# A nanobody against a Clp R domain-containing protein

The target, a Clp R domain-containing protein from Actinomycetota: MFERFTEGARQVVVLAQDEARKLCHHYIGTEHLLLGLLVEGRGPAAQVLDERGLRAADLRRRILLIVGGEGLDPEALATLGIDLDEVRRATESAFGPGALDSTGRKPPTGHIPFTPRAKKVLELSLREAQRLQHGSIGTGHILLGLIREGKGVAAKVLADVGCDLDGLRDDITRMIEPTTE

The starting nanobody, numbered sequentially rather than by antibody convention: QVQLVESGGGLVQAGGSLTLSCVASGRLFMLLTMGWFRQAPGKEREFVAAIRGITGNTNYADSVKGRFTISRDDAKNTVYLQMNSLKPEETAVYYCAASESGTVSPLDEDYDYWGQGTQVTVSS

Predicted structure:
């Protein structure tokens, strides 16, 4: 069986790298794959997550609480409610454009590597497509892989917002199941 | 668009070793199956080895099993071919190839992107 990532699933991986860069993270973790699913916005994973009220801006904020924003002052984050864009805007408003570049770490350039858990999510996405006898790996399979991995920052964020992971698994499986034999 | 650049070719004596490298451009390297093919003068291009993205599953032509090792470093967007115990008949242009397919295929039509090739010459 040949499993090929769909265009939507490839876009999720691209967007995960962009999200990691936006957060000044030097790695692509499970949390960035989760953000990529939401920001991609068009496939079955985005639809199921959207129906549960999950929004990229809120998850980005929660991710920063868990892993921190590299190069940003913890007191500034606490004062401004942890929205990275809000902190950046407030700091540049007070000190001028580029203030974070002179006092904190810069966003990574070039290729950003995946963490072991993020690689596991993509491996599990393939295994979910195989289990469902699907010939391609879509955004729904990436979401299933995220749920199945179960121990990364993405899983913690989903738990912290009260997301019923069994229900999420069932909903996404139901949405993508009809393409089997 | 993926661009592939091979390096590491050259002249080596029979029984010697050589490592080929291929650097890929683009942000999706981890998802690509990477392969090595070779073409000797007057012969058809033939499969040498492939390695799947994500899982790292490999496939080797029977003629190179046990002597050649394909590996990848996703952090550097690079695939390698370690060639040991080289034989004169392995003199060829070696091509790096990439596929968006999810399996390690020996068929050159399953590969979407190709490098320009690097010459390997094995002298007796």
């Amino acid at each position: 069986m040949f499993e090929r990532f769909t265009e939507g699933a490839r876009q999720v991986v691209v967007l995960a790298q962009d999200e990691a860069r936006k957060l000044c993270h030097h790695y692509i973790g499970t949390e960035h794959l989760l953000l990529g699913l939401l920001v991609e916005g068009r496939g079955p994973a985005a639809q199921v997550l959207d129906e549960r009220g999950l929004r990229a801006a809120d998850l980005r904020r929660r991710i920063l609480l868990i892993v921190g924003g590299e190069g940003l002052d913890p007191e500034a984050l606490a004062t401004l409610g942890i929205d990275l864009d809000e902190v950046r805007r407030a700091t540049e408003s007070a000190f001028g454009p580029g203030a974070l570049d002179s006092t904190g770490r810069k966003p990574p350039t070039g290729h950003i590597p995946f963490t072991p858990r993020a690689k596991k999510v993509l491996e599990l996405s393939l295994r979910e497509a195989q289990r469902l006898q699907h010939g391609s790996i879509g955004t729904g399979h990436i979401l299933l892989g995220l749920i199945r991995e179960g121990k990364g920052v993405a899983a913690k964020v989903l738990a912290d917002v009260g997301c019923d992971l069994d229900g999420l698994r069932d909903d996404i499986t139901r949405m993508i199941e009809p393409t089997t034999e | 668009q993926v661009q592939l650049v091979e390096s590491g070719g050259g002249l080596v004596q029979a029984g010697g070793s050589l490592t080929l490298s291929c650097v890929a451009s683009g942000r999706l390297f981890m998802l690509l199956t990477m392969g090595w093919f070779r073409q000797a003068p007057g012969k058809e291009r033939e499969f040498v080895a492939a390695i799947r993205g994500i899982t790292g599953n490999t496939n080797y032509a029977d003629s190179v099993k046990g002597r050649f090792t394909i590996s990848r470093d996703d952090a550097k967007n690079t695939v390698y071919l370690q060639m040991n115990s080289l034989k004169p008949e392995e003199t060829a242009v070696y091509y790096c190839a990439a596929s968006e397919s999810g399996t390690v295929s020996p068929l050159d039509e399953d590969y979407d992107y190709w490098g320009q090739g690097t010459q390997v010459t094995v002298s007796s």

The site combined the target's N-terminal loop (F2 to F5), helical stretches spanning R10 to R21 and K119 to Q130, and a loop bearing H111 and F114. Initially, the binder's CDR1 lay against the first helical stretch and F114, CDR2 against the second, and CDR3 against the N-terminal loop.

All structures and outcomes here were computed, not measured. Each candidate was built from, and compared with, the best design so far, called the template. Swapped residues are always the binder's.

## Candidate 1

After I54->V and E109->R, the binder showed a gain in predicted affinity. In CDR2, V54 kept the isoleucine's contacts with target L122 and E123 and added F5, suggesting that the smaller branched side chain fitted well there. CDR3 position 109 had no steady contact before or after. Neither swap was tested alone, and both entered the template.

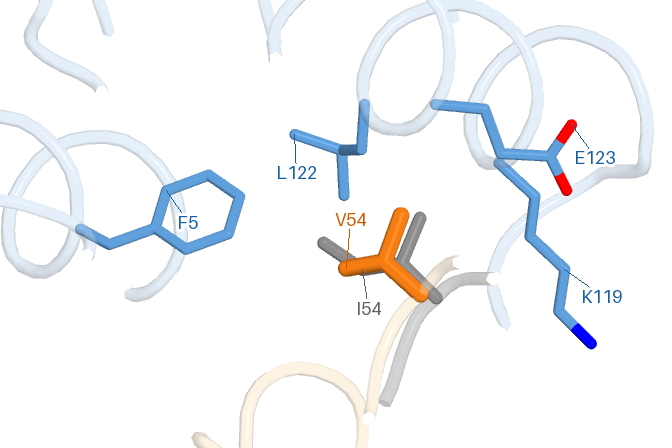
I54->V beside target F5, L122 and E123, with the old side chain gray, the new one orange and target residues blue. In every panel, a dashed line is a polar contact in that particular model; the description keeps to bonds found in a majority of the models.

## Candidate 2

The binder was changed by M30->E, and predicted binding was severely impaired. In CDR1, M30 had rested against target F114, K119 and L122. The variant could not be placed reliably, perhaps because this template depended on the methionine's nonpolar contacts. M30 stayed.

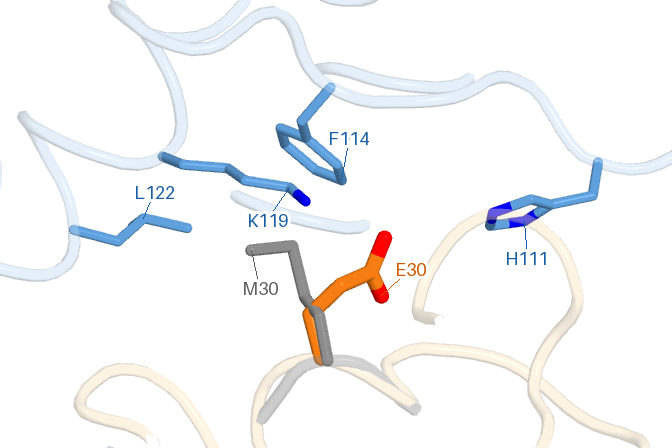
M30->E, laid onto the template's pose, near target F114, K119 and L122.

## Candidate 3

With E100->Q, the modelled interface was far worse, and no dependable pose emerged. E100 in CDR3 had formed a salt bridge with target R4. Glutamine has a similar shape but no charge, so it presumably gave up that attraction without supplying anything in return. It was dropped.

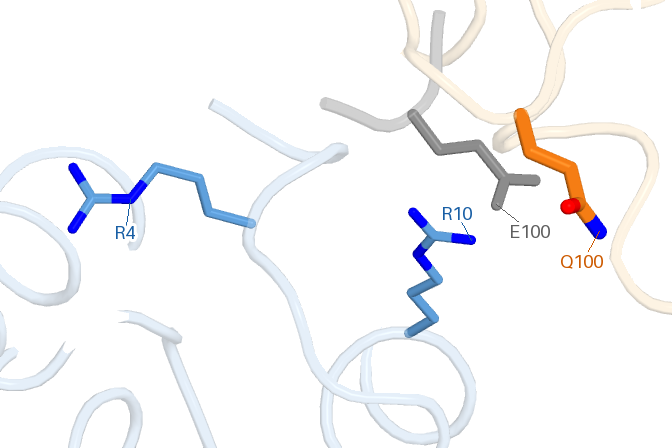
E100->Q near target R4 and R10.

## Candidate 4

The variant with L28->D and T103->L was predicted to perform far worse, and its position on the target was uncertain. L28 in CDR1 had covered target R10, V13 and V14, while T103 in CDR3 touched F2. A short, charged aspartate is a poor partner for two valines, though the second swap may have contributed. Neither was kept.

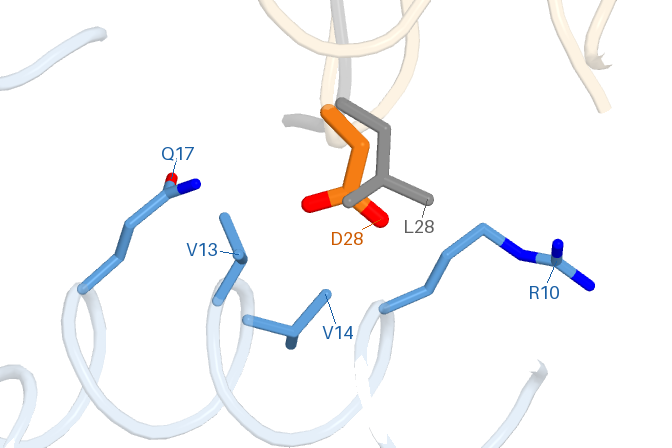
L28->D, laid onto the template's pose, near target R10, V13 and V14.

## Candidate 5

As a result of L31->I, R52->Q and T103->A, predicted affinity was lost. L31 in CDR1 had reached target F5, R10 and V13, but isoleucine, which branches nearer the backbone, held only F5. Q52 lost the arginine's glancing contacts, and A103 still met target F2.

Binder L28 also slipped off target V13 and V14, and binder V54 off F5. New salt bridges to target R4 and R10 apparently could not offset the thinner hydrophobic packing. The template stood.

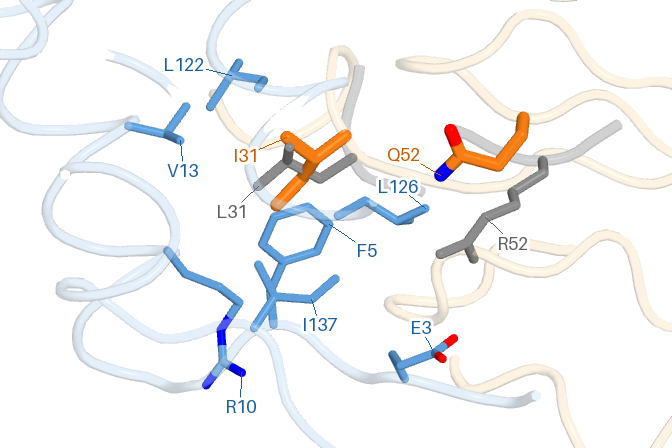
L31->I and R52->Q among target F5, R10, V13 and L126.

## Candidate 6

After L28->F, V54->P and S101->L, predicted affinity fell sharply, leaving no trustworthy pose. Phenylalanine may have crowded the leucine's place on target V13 and V14, and proline may have distorted CDR2 beside target L122. S101 in CDR3 had only grazed target F2 and R4. The effects could not be separated, and all three were discarded.

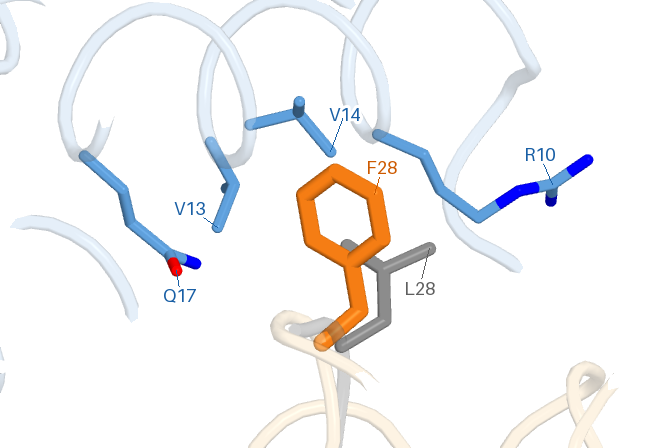
L28->F, laid onto the template's pose, near target R10, V13 and V14.

## Candidate 7

CDR1 was changed by R27->L and L31->S, and a severe impairment of binding was predicted. R27 had contacted target Q17 and formed a salt bridge with D18, which leucine cannot make. Serine offers little to replace L31 against target F5, R10 and V13. Either loss might explain why no convincing pose remained, and neither swap was retained.

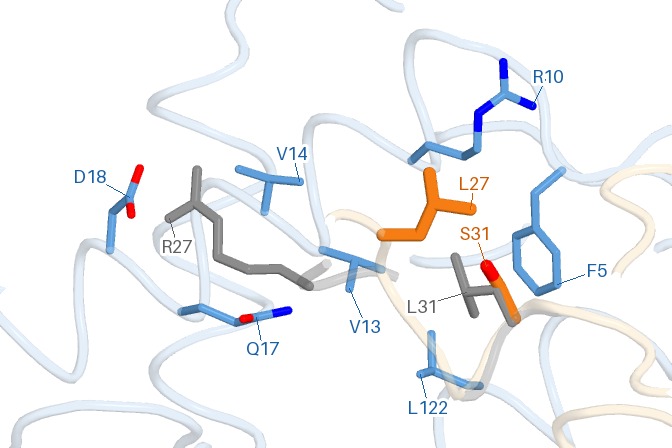
R27->L and L31->S, laid onto the template's pose, near target F5, V13, Q17 and D18.

## Candidate 8

With L28->M alone, the modelled interface was far poorer and the binder's placement unreliable. Methionine is hydrophobic too, but unbranched and more flexible. This suggested that the patch at target R10, V13 and V14 required leucine's shape as well as its nonpolar character. L28 stayed.

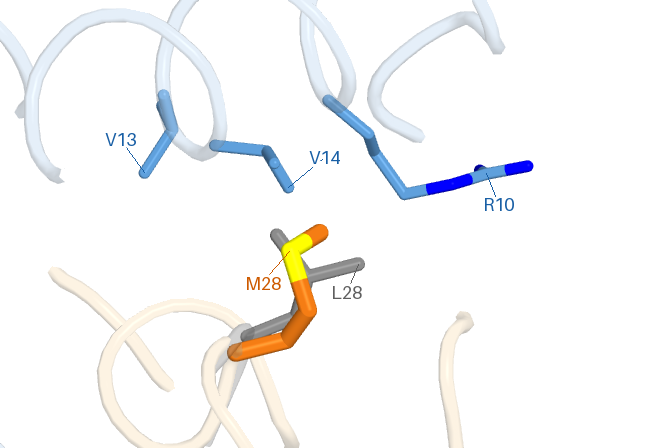
L28->M beside target R10, V13 and V14.

## Candidate 9

The E100->Y variant was predicted to perform far better. In place of the salt bridge to target R4, Y100 packed against R10 and made a backbone-to-backbone hydrogen bond with F5. The pose shifted: binder S101 hydrogen-bonded to the backbone of target E3, and framework A75 met target H111, while binder V54 left target F5 and E123.

An aromatic ring can lie well along an arginine, and this probably helped seat CDR3 against the target's N-terminal backbone. Y100 joined the template.

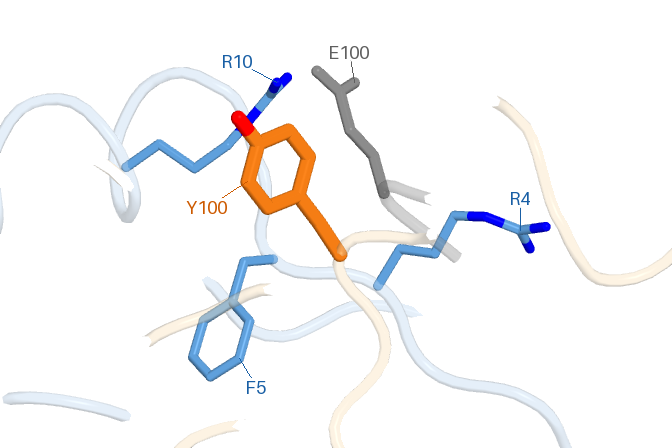
E100->Y beside target R4, F5 and R10.

## Candidate 10

As a result of L31->G, T55->K and S101->E, much predicted affinity was lost, along with any reliable pose. Glycine removed the side chain covering target F5, R10 and V13. In CDR2, lysine replaced a threonine touching target E123, while the glutamate at 101 risked repulsion from target E3. No single cause was isolated, and the template stood.

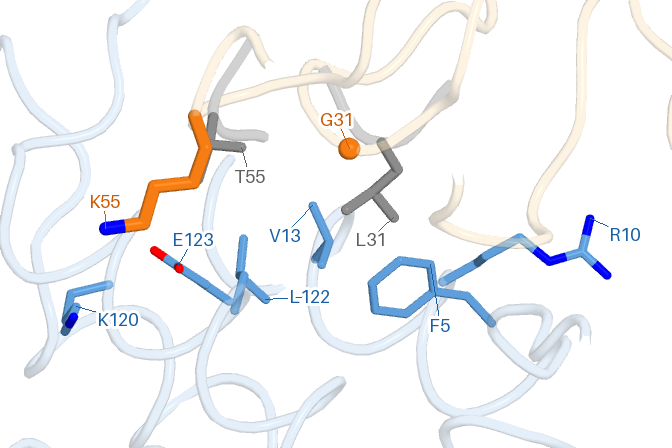
L31->G and T55->K, laid onto the template's pose, near target F5, V13 and E123.

## Candidate 11

After Y100->H, the binder showed a large loss in predicted affinity and could not be positioned with confidence. Histidine's smaller, more polar ring probably covered target R10 less well, which may also have loosened the backbone bond to target F5. Y100 was retained.

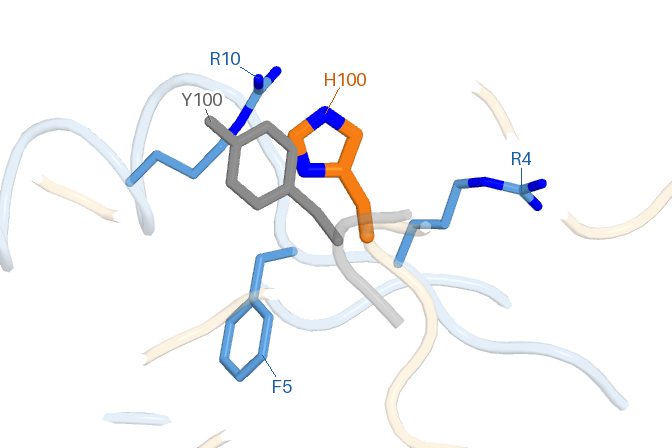
Y100->H, laid onto the template's pose, near target R4, F5 and R10.

## Candidate 12

The binder was changed by M30->E, R52->S and L107->R, and predicted binding was enhanced. E30 kept target F114 but released L122, which binder L31 picked up. S52 lost faint contacts with target E123 and L126, and CDR3 position 107 made no steady contact either way. Binder V54 regained target F5, and binder R27 added a hydrogen bond to target Q17.

M30->E had been damaging in candidate 2, so its effect seemed to depend on context, perhaps Y100 or the accompanying swaps. No one swap could be credited, and all three entered the template.

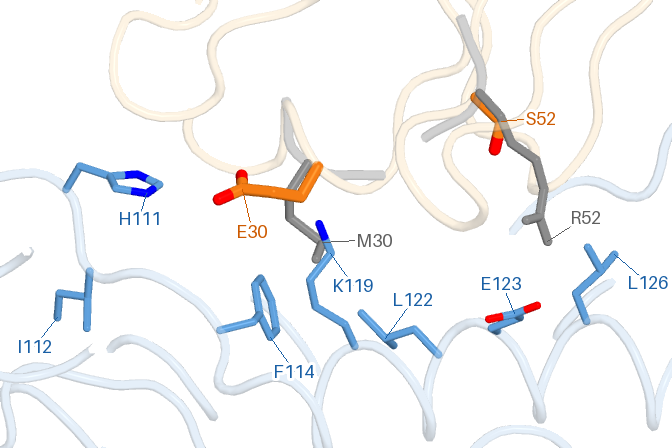
M30->E and R52->S near target F114, L122, E123 and L126.

## Candidate 13

With S99->R, Y100->L and D112->V in CDR3, the modelled interface was much worse, and no credible pose was found. The swaps put a bulky cation where serine had touched target F2, removed the ring lying on target R10, and took away the acid paired with target R4. Any of these could have mattered, and none was kept.

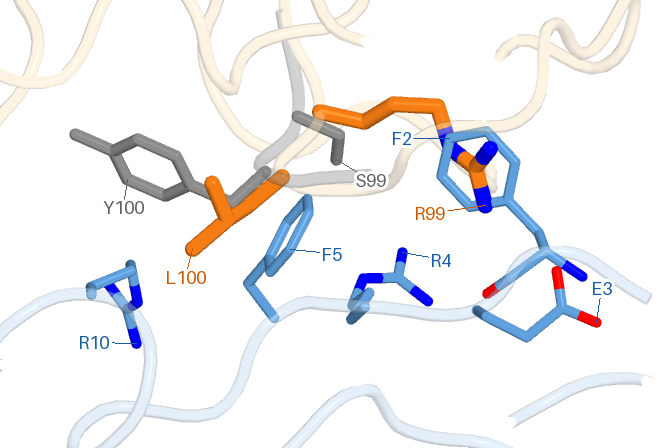
S99->R and Y100->L, laid onto the template's pose, near target F2, R4 and R10.

## Candidate 14

The variant with S99->L, G102->S and Y113->R was predicted to perform far worse. It bound in a different pose, with position 99 moving from target F2 to H111. G102 had brushed target E3, F5, L126 and I137, whereas S102 touched V14 and hydrogen-bonded to Q17. Position 113 lost its slight contact with target R10. Larger side chains at 99 and 102 may not have fitted the earlier arrangement. The template stood.

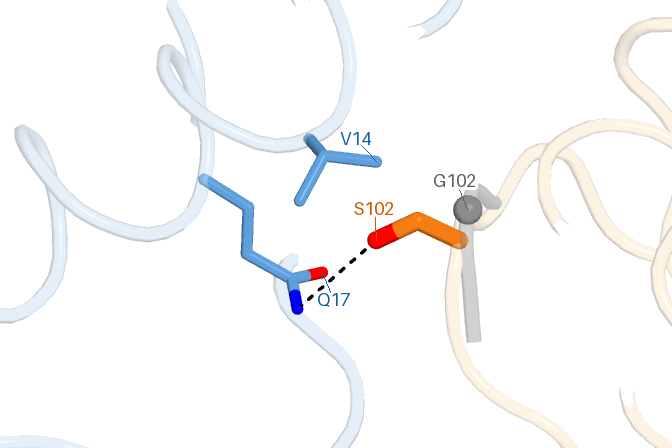
G102->S near target V14 and Q17, with the old binder laid onto the new pose.

## Candidate 15

As a result of S99->K, Y100->W and S101->P, predicted affinity dropped steeply. K99 left target F2 and only skimmed E3. W100 touched target R10 and V13 but lacked the backbone bond to F5. P101, with neither a hydroxyl nor an amide hydrogen, met target F5 but lost the bond to E3.

CDR1 gained contacts around target H111 and F114, while binder R27 lost its hydrogen bonds to target Q17. The lost hydrogen bonds probably outweighed the new contacts, and these swaps were dropped.

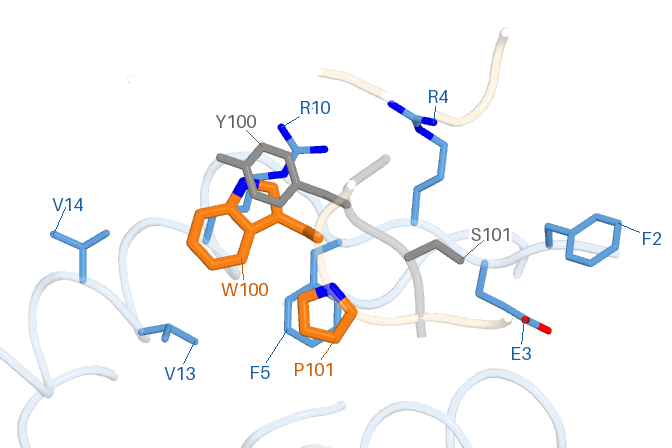
Y100->W and S101->P among target F2, E3, F5, R10 and V13.

## What the target wants

The best design was candidate 12, carrying M30->E, R52->S, I54->V, E100->Y, L107->R and E109->R. Its interface was modelled with confidence and predicted to be far better than the starting one.

Its sequence: QVQLVESGGGLVQAGGSLTLSCVASGRLFELLTMGWFRQAPGKEREFVAAISGVTGNTNYADSVKGRFTISRDDAKNTVYLQMNSLKPEETAVYYCAASYSGTVSPRDRDYDYWGQGTQVTVSS

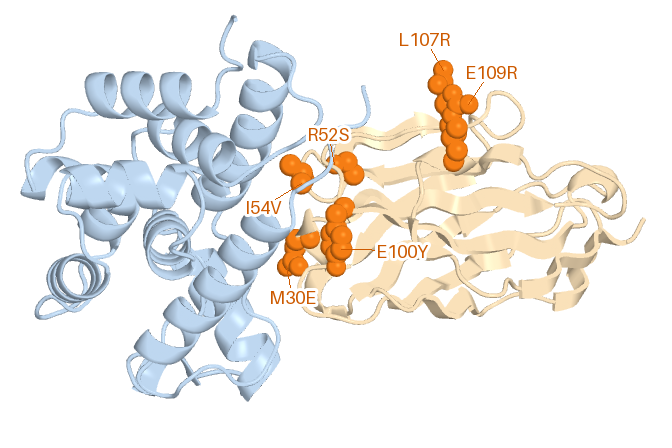
The whole complex, with the target pale blue, the binder pale orange and side chains that differ from the start as orange spheres.

The predictions favored a hydrophobic core of binder L28, L31 and V54 over target F5, R10, V13, V14 and L122. They also favored tyrosine at binder position 100, lying on target R10 and bonded to the backbone of F5, flanked by small serines against target F2 and E3. Binder R27 and D112 supplied complementary charges for target D18 and R4, although neither was tested alone.

The clearest things to avoid were methionine at binder position 28 and glutamine or histidine at 100. Combined swaps also argued against shrinking L31 or enlarging S99, S101 and G102. Glutamate at 30 was tolerated only in the later context, so a swap's predicted effect on one template need not carry over to another.